A lysine on a target helix, flanked by a tryptophan and a phenylalanine, is the landmark of this site, offering both a positive charge and a greasy stem beside an exposed strand edge. The target is a type 12 methyltransferase from Pseudomonadota, and the design is a 63-residue minibinder. All structures here are modeled, so read every effect on binding as a prediction rather than a measurement.

Target: MLEPASSWIVKFAPLIKSQGLVLDLACGSGRHAKWLAQQGYQVHALDRDPTVTSSMQGIDGIRITTIDLETAEPPTFEYSYDGIIVSRYLHRPLLSTLASLLKPGGILIYETFMQGNERFGKPSNPDFLLMPDELLNIYSPLLKVLAFEQGEVLEPRPAMLQRICAQKVA

Starting binder: MRRIRVREVPPSLRPAAEFLARNGWKIYVDEKGDVKAVDPDGIIWYDLKVAAEVMRRELEARR

Folding the sequences together gives this model.
């Protein structure tokens, strides 16, 4: 059973240009890609594991690219996007690149685990945990921050999350 | 952050602030003088006009 789309992504996705092109980075089995496609977006879904993305094959509005984002050489991206979604994924060398991939007016929606999550379980490795204010600090000079939140959440299960929504200004 | 009333908000933001406050949001100013809004779920919004637009779309979708 596919986990539902994050409430953070659902809340801010309407800011993305109607029927626009949206990157779902490290998309997994596609809970966000599927939801976005149902809303009328054109979704480019990237993940390194084709076995988890197979459930999205053939869905109108979703294009899957199998790619390892964490190679020593920086990945090359073919497109600029009206929206970029990142959920439960952190690879610090890519953070500034995501901002450069947005079209003018494009929207970044990012949600992942932060410091303190180790008390609830995994991820507990600091390499996968944002420091306090980390997304705010990296994106404020590059994008216009629209909304930001960090701390403990209880639903759907207890976690320490950091979440941002930001816009590329022309 | 310090909570403020709609009349303390700069005139250009006041219509958005009024709409948000009517719908249960709280309006704040930070130490740098920047106006922010906190929605009923506790999310801090850095742009009141964008926040009002999103809220308006959510209300319309319920109809």
């Amino acid at each position: 059973m596919l986990e539902p789309a994050s409430s953070w992504i659902v809340k801010f996705a309407p800011l993305i240009k109607s029927q626009g092109l949206v990157l779902d980075l490290a998309c997994g089995s596609g809970r966000h890609a599927k939801w976005l496609a149902q809303q009328g977006y054109q979704v480019h879904a990237l993940d390194r594991d084709p076995t988890v993305t197979s459930s999205m094959q053939g869905i109108d509005g979703i294009r899957i690219t199998t790619i390892d984002l964490e190679t020593a050489e920086p990945p090359t991206f073919e497109y600029s996007y009206d929206g970029i979604i990142v959920s439960r994924y952190l690879h610090r060398p890519l953070l500034s690149t995501l901002a450069s991939l947005l079209k003018p007016g494009g929207i970044l929606i990012y949600e992942t685990f932060m410091q303190g999550n180790e008390r609830f379980g995994k991820p507990s490795n600091p390499d996968f945990l944002l420091m306090p204010d980390e997304l705010l600090n990296i994106y404020s000079p590059l994008l216009k921050v629209l909304a930001f939140e960090q701390g403990e959440v209880l639903e759907p299960r207890p976690a320490m999350l950091q979440r941002i929504c930001a816009q590329k200004v022309a | 952050m310090r909570r403020i009333r709609v009349r303390e908000v700069p005139p250009s933001l006041r219509p958005a602030a009024e709409f948000l406050a009517r719908n249960g949001w709280k309006i704040y100013v930070d130490e740098k003088g920047d106006v922010k809004a906190v929605d009923p779920d506790g999310i801090i919004w850095y742009d009141l006009k964008v926040a009002a637009e999103v809220m308006r779309r959510e209300l319309e979708a319920r109809r």

The binder's third strand and the following loop make backbone hydrogen bonds to target Phe148 and Leu146, while its second helix lies against target Leu15. The landmark, Lys11, forms salt bridges with binder Asp39 and Glu58. Each mutant is built on and compared with the reference, meaning the best design so far, and all substitutions are in the binder.

The first mutant combines W45F, V50N and E58I. On the third strand, Trp45 touches target Lys11, Phe12 and Ala147; on the second helix, Val50 meets target Leu15 and Leu146, and Glu58 pairs with Lys11. Predicted affinity falls, and the binder cannot be placed reliably. A polar amide between two leucines is a plausible cost, but the three effects cannot be separated.

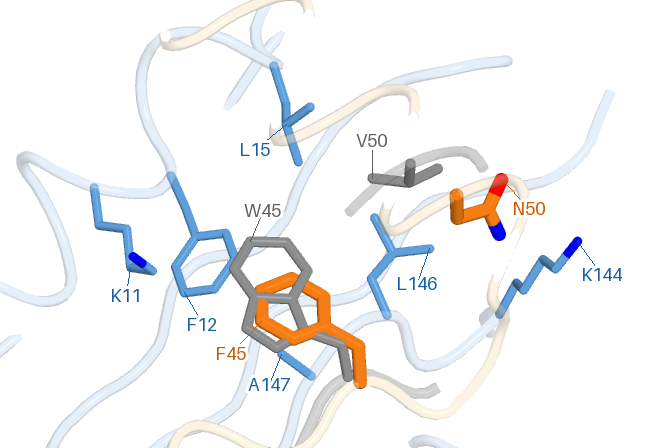
W45F and V50N, with old side chains in gray, new ones in orange, and target residues including Lys11, Phe12, Leu15 and Leu146 in blue. In every panel, a dashed line is a polar contact in that particular model; only those that persist from model to model count as bonds in the text.

D39G and I44Y change the second-strand aspartate that pairs with target Lys11 and the third-strand isoleucine whose backbone bonds to target Phe148. Predicted affinity is about unchanged, so the reference stays. Gly39 loses the salt bridge, Tyr44 keeps the backbone bond, and binder Asp47 gains contact with target Leu146. Either that bridge is dispensable or its loss is offset.

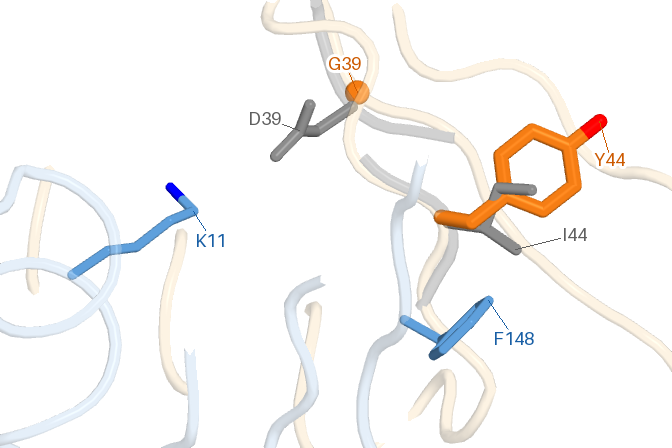
I44Y and D39G with target Lys11 and Phe148.

D39L with D47Q removes two acids, the partner of target Lys11 and the loop aspartate that pairs with target Lys144. This mutant is predicted to bind far worse, and no dependable complex emerges. Giving up charge pairs with both lysines may be too much, although leucine could also be unwelcome in itself.

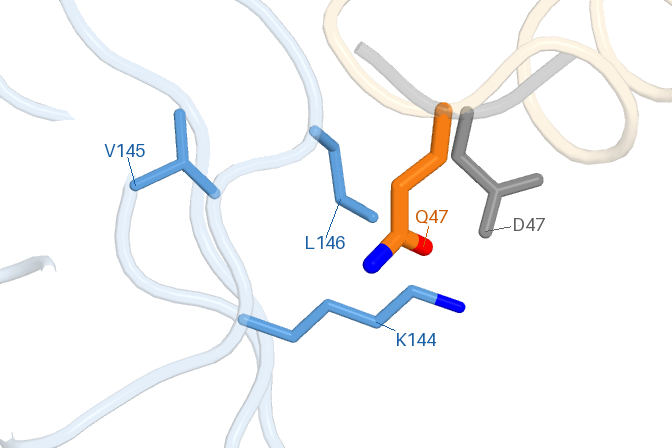
D47Q, overlaid on the reference pose, with target Lys144, Val145 and Leu146.

W45Q alone replaces the indole lying against target Lys11, Phe12 and Ala147. Predicted affinity decreases, and the binding mode becomes uncertain. Glutamine is probably too polar to cover this largely hydrophobic patch.

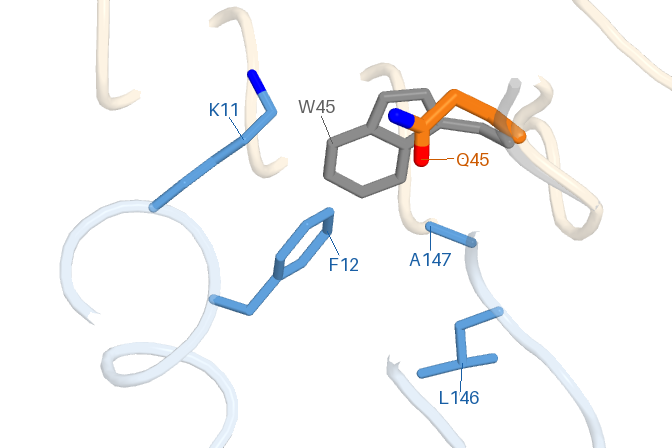
W45Q with target Lys11, Phe12, Leu146 and Ala147.

Y46I alters the loop tyrosine that spans target Leu136 and Val145 through Phe148, and whose backbone bonds to Leu146. It is predicted to diminish binding sharply. There is no trustworthy pose to inspect, but a short, branched side chain likely cannot cover the surface that a flat ring does.

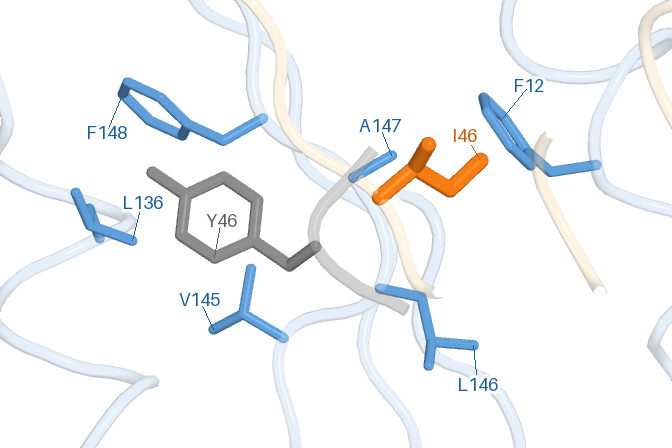
Y46I with target Phe12, Leu136 and Val145 through Phe148.

I43R puts arginine on the third strand, where isoleucine rests against target Trp8 and Lys11. The mutant scores below the reference in predicted binding and has no well-defined placement. Bringing a positive charge so near Lys11 may be the trouble.

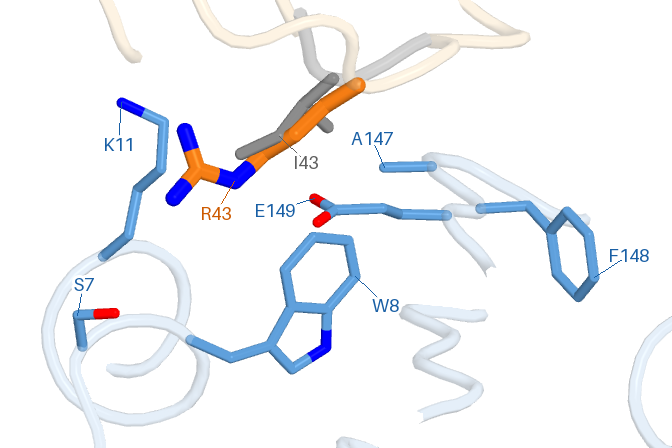
I43R among target residues including Trp8, Lys11 and Glu149.

Y46V returns to the tyrosine covering target Leu136 and the strand edge. Predicted affinity falls, and again the complex is unresolved. Like isoleucine, valine branches close to the backbone and has no ring, which suggests that hydrophobicity alone is not enough here.

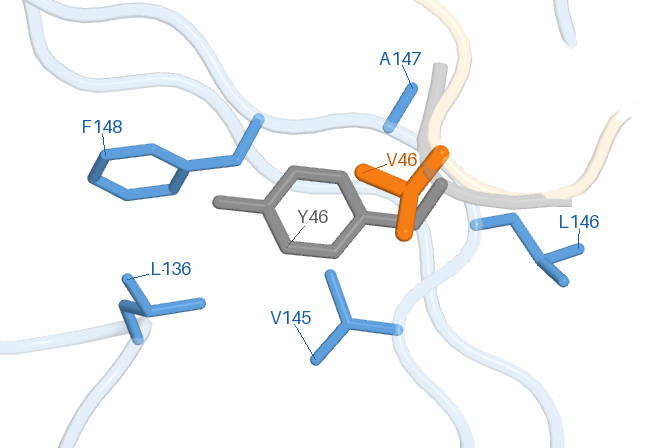
Y46V with target Leu136 and Val145 through Phe148.

E58L exchanges the helix glutamate that pairs with target Lys11 for leucine. Predicted affinity holds roughly level, and the starting design remains the reference. Leu58 makes no lasting contact, and the binder also loses the Ile44 bond to target Phe148 and the Tyr46 contact with target Leu136. This salt bridge seems to matter little by itself.

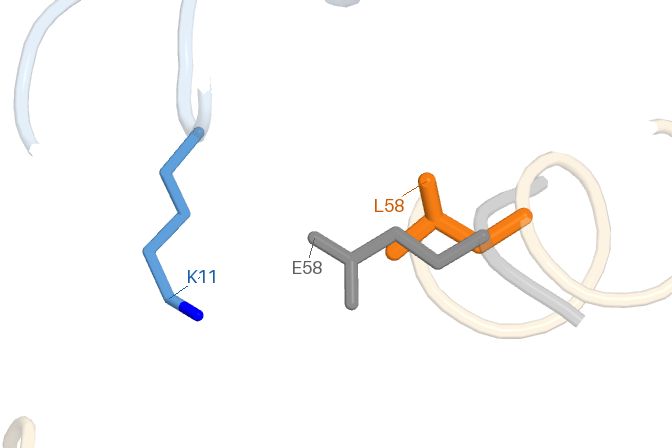
E58L with target Lys11.

I43V trims one carbon from the side chain touching target Trp8 and Lys11. Predicted affinity rises, making this mutant the reference. Val43 keeps both neighbors and adds target Phe12 and Glu149, although the backbone bond from binder Ile44 to target Phe148 drops out. The smaller side chain may let the strand settle more snugly.

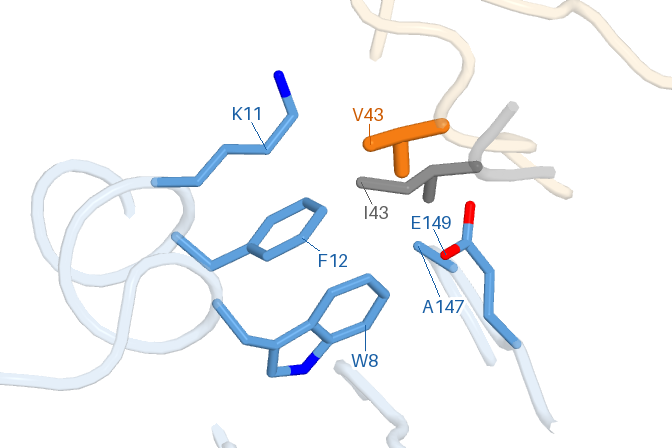
I43V with target Trp8, Lys11, Phe12 and Glu149.

W45I replaces a tryptophan that, in this reference, touches only target Phe12. The mutant is predicted to bind better and is carried forward. Ile45 still meets Phe12, while binder Glu53 now reaches target Leu15 and binder Val54 reaches target Lys11 and Phe12. In exchange, binder Asp41 loses a salt bridge to Lys11, and Tyr46 leaves target Ala147 and Phe148. Removing bulk while staying nonpolar probably lets the binder's helix move closer.

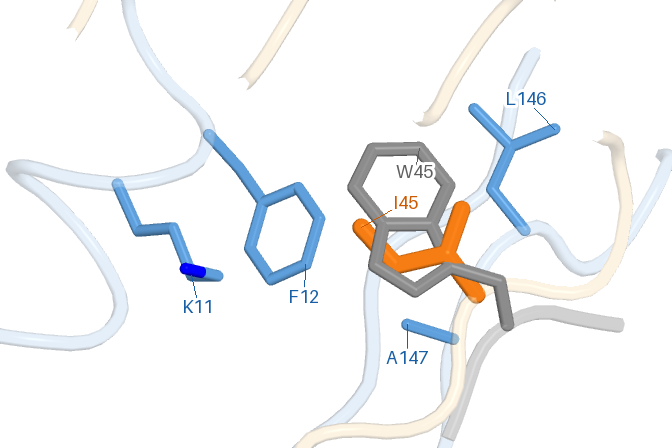
W45I with target Lys11, Phe12, Leu146 and Ala147.

I45F, Y46F and R57N arrive together. Beforehand, Ile45 touches target Phe12, Tyr46 lies on target Val145 and Leu146, and Arg57 on the helix leans against target Pro14. Predicted affinity increases, and all three are kept. Phe45 adds target Ala147, Phe46 adds target Leu136, Ala147 and Phe148, and Asn57 only grazes Pro14. Binder Ile44 regains its backbone bond, and Asp47 and Glu58 settle against target Lys144 and Lys11 respectively, while Val43 parts from Lys11 and Val50 from target Leu15. Two phenyl rings may fit the strand edge well, but no single substitution can take the credit.

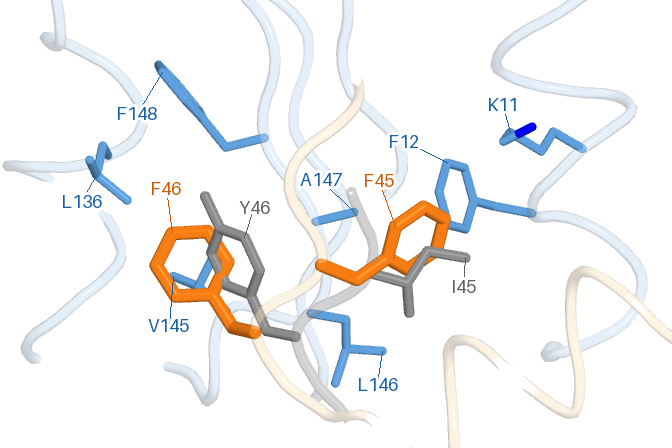
Y46F and I45F with target Phe12, Leu136 and Val145 through Phe148.

I44L changes a residue whose one steady contact is its backbone bond to target Phe148. It is predicted to boost binding and joins the reference. The bond persists, and binder Glu58 no longer rests against target Lys11, so the contacts do not explain the gain.

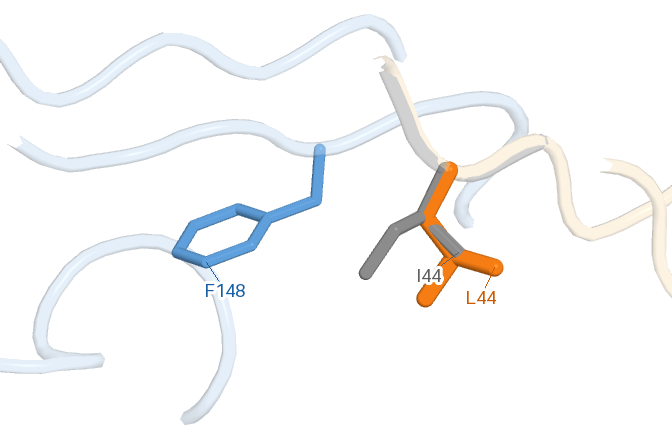
I44L with target Phe148.

W25F, in a loop, and M55Q, on the second helix, change residues with no regular contact with the target. In predicted affinity the pair scores above the reference, and both are retained. Neither new residue engages the target, though binder Glu58 lies against target Lys11 again. An indirect effect through the binder's own fold is possible, but the cause is unclear.

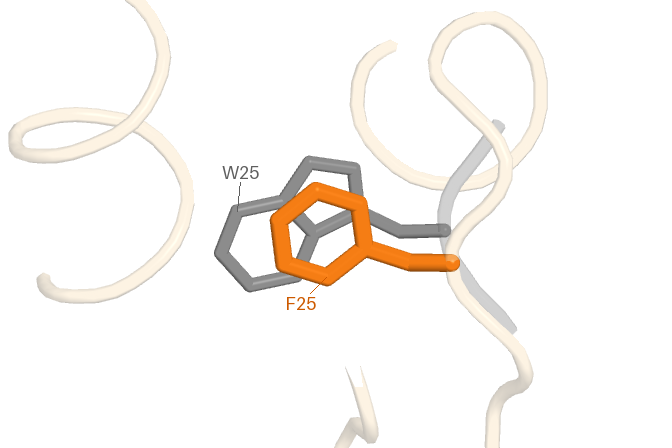
W25F, with no target residue near enough to be drawn.

F46H puts an imidazole in place of the phenyl ring covering target Val145 through Phe148. Predicted affinity falls steeply. His46 keeps the backbone bond and the contacts with Val145 and Leu146, but loses Ala147 and Phe148. Together with the isoleucine and valine results, this suggests a need for a large, mostly nonpolar ring.

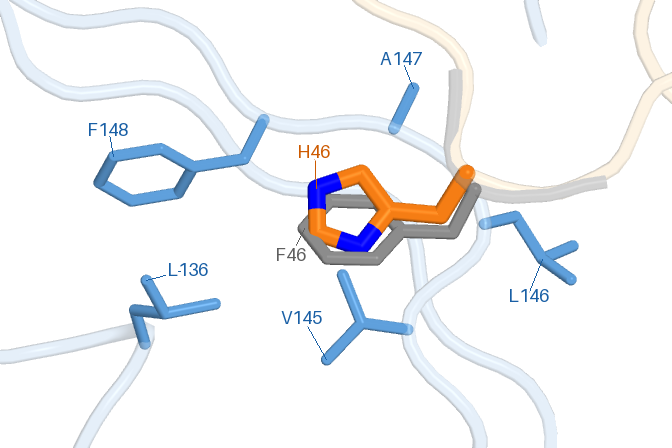
F46H with target Leu136 and Val145 through Phe148.

L44I and V54Y restore isoleucine opposite target Phe148 and enlarge the helix valine nestled among target Lys11, Phe12 and Leu15. The result is predicted to bind much worse. Ile44 keeps the backbone bond, and binder Phe46 gains target Leu136. Tyr54 touches and hydrogen bonds to Lys11 but loses Phe12 and Leu15, while binder Glu53 and Glu58 lose their target contacts. Tyrosine may wedge the helix away, though undoing I44L probably contributes.

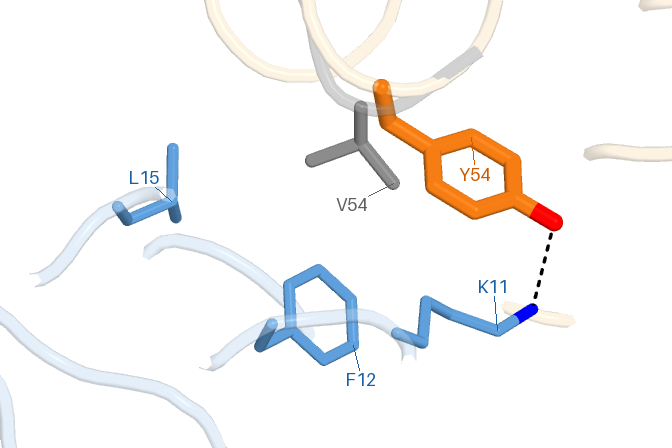
V54Y with target Lys11, Phe12 and Leu15.

V54W changes only that valine between target Lys11, Phe12 and Leu15. Predicted affinity decreases greatly, and the model finds no convincing bound arrangement. The space appears too tight for a large aromatic side chain.

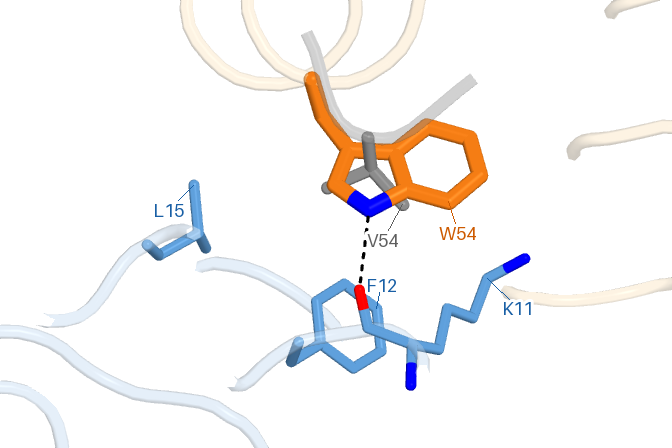
V54W with target Lys11, Phe12 and Leu15.

L44W and E58W replace the leucine bonded through its backbone to target Phe148 and the glutamate that touches and pairs with target Lys11. Together they are predicted to diminish binding. Trp44 preserves the bond, while Trp58 finds no steady partner. Since E58L was about neutral in an earlier background, the lost salt bridge may not be the whole explanation, and bulk at either position could matter.

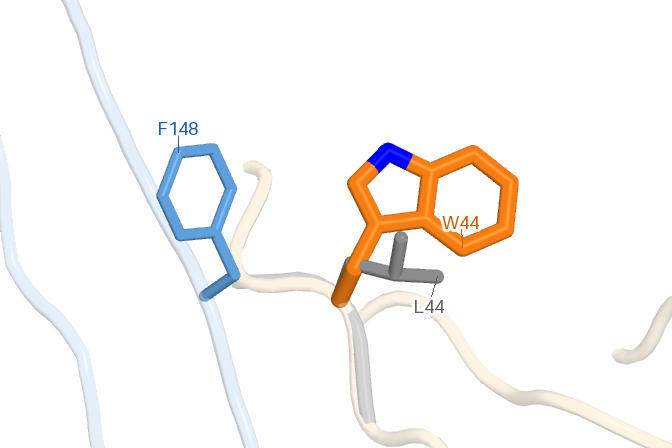
L44W with target Phe148.

D47Q, E53D and V54E alter the salt bridge partner of target Lys144, the glutamate resting on target Leu15, and the valine facing target Lys11, Phe12 and Leu15. Predicted affinity falls a long way, with no reliable pose. Burying a charge at position 54 is a likely cost. D47Q also appears in an earlier large loss, but is never tested alone.

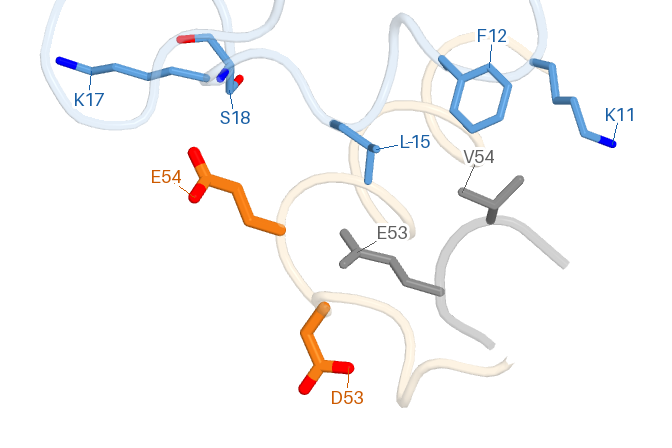
V54E and E53D, overlaid on the reference pose, with target residues including Lys11, Phe12 and Leu15.

The best design overall carries W25F, I43V, I44L, W45F, Y46F, M55Q and R57N. It is predicted to bind far better than the starting binder, and its interface is modeled with confidence.

Final binder: MRRIRVREVPPSLRPAAEFLARNGFKIYVDEKGDVKAVDPDGVLFFDLKVAAEVQRNELEARR

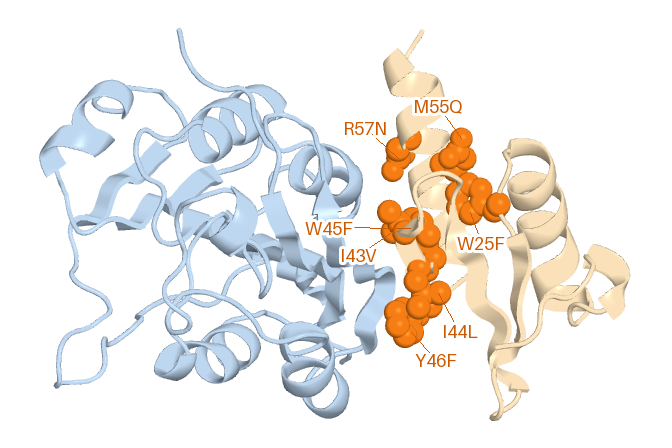
The final complex, with the target in pale blue, the binder in pale orange, and side chains that differ from the start as orange spheres.

Against this target, the predictions favor a binder that pairs with the strand edge, through backbone bonds from positions 44 and 46 to target Phe148 and Leu146, and covers the adjacent surface with closely fitting nonpolar side chains. Position 46 does best with phenylalanine or tyrosine spread over target Val145 through Phe148. Position 45 suits isoleucine or phenylalanine against target Phe12, and leucine is preferred to isoleucine at 44. Small valines are favored at 43, beside target Trp8, and at 54, among target Lys11, Phe12 and Leu15, with binder Val50 covering target Leu146.

Around that core, binder Asp39 and Glu58 pair with target Lys11, and Asp47 with target Lys144. Either Lys11 bridge looks individually expendable, while Asp47 is safer kept. The predictions argue against arginine at 43, glutamine at 45, branched aliphatic residues or histidine at 46, and large rings, or probably a charge, at 54.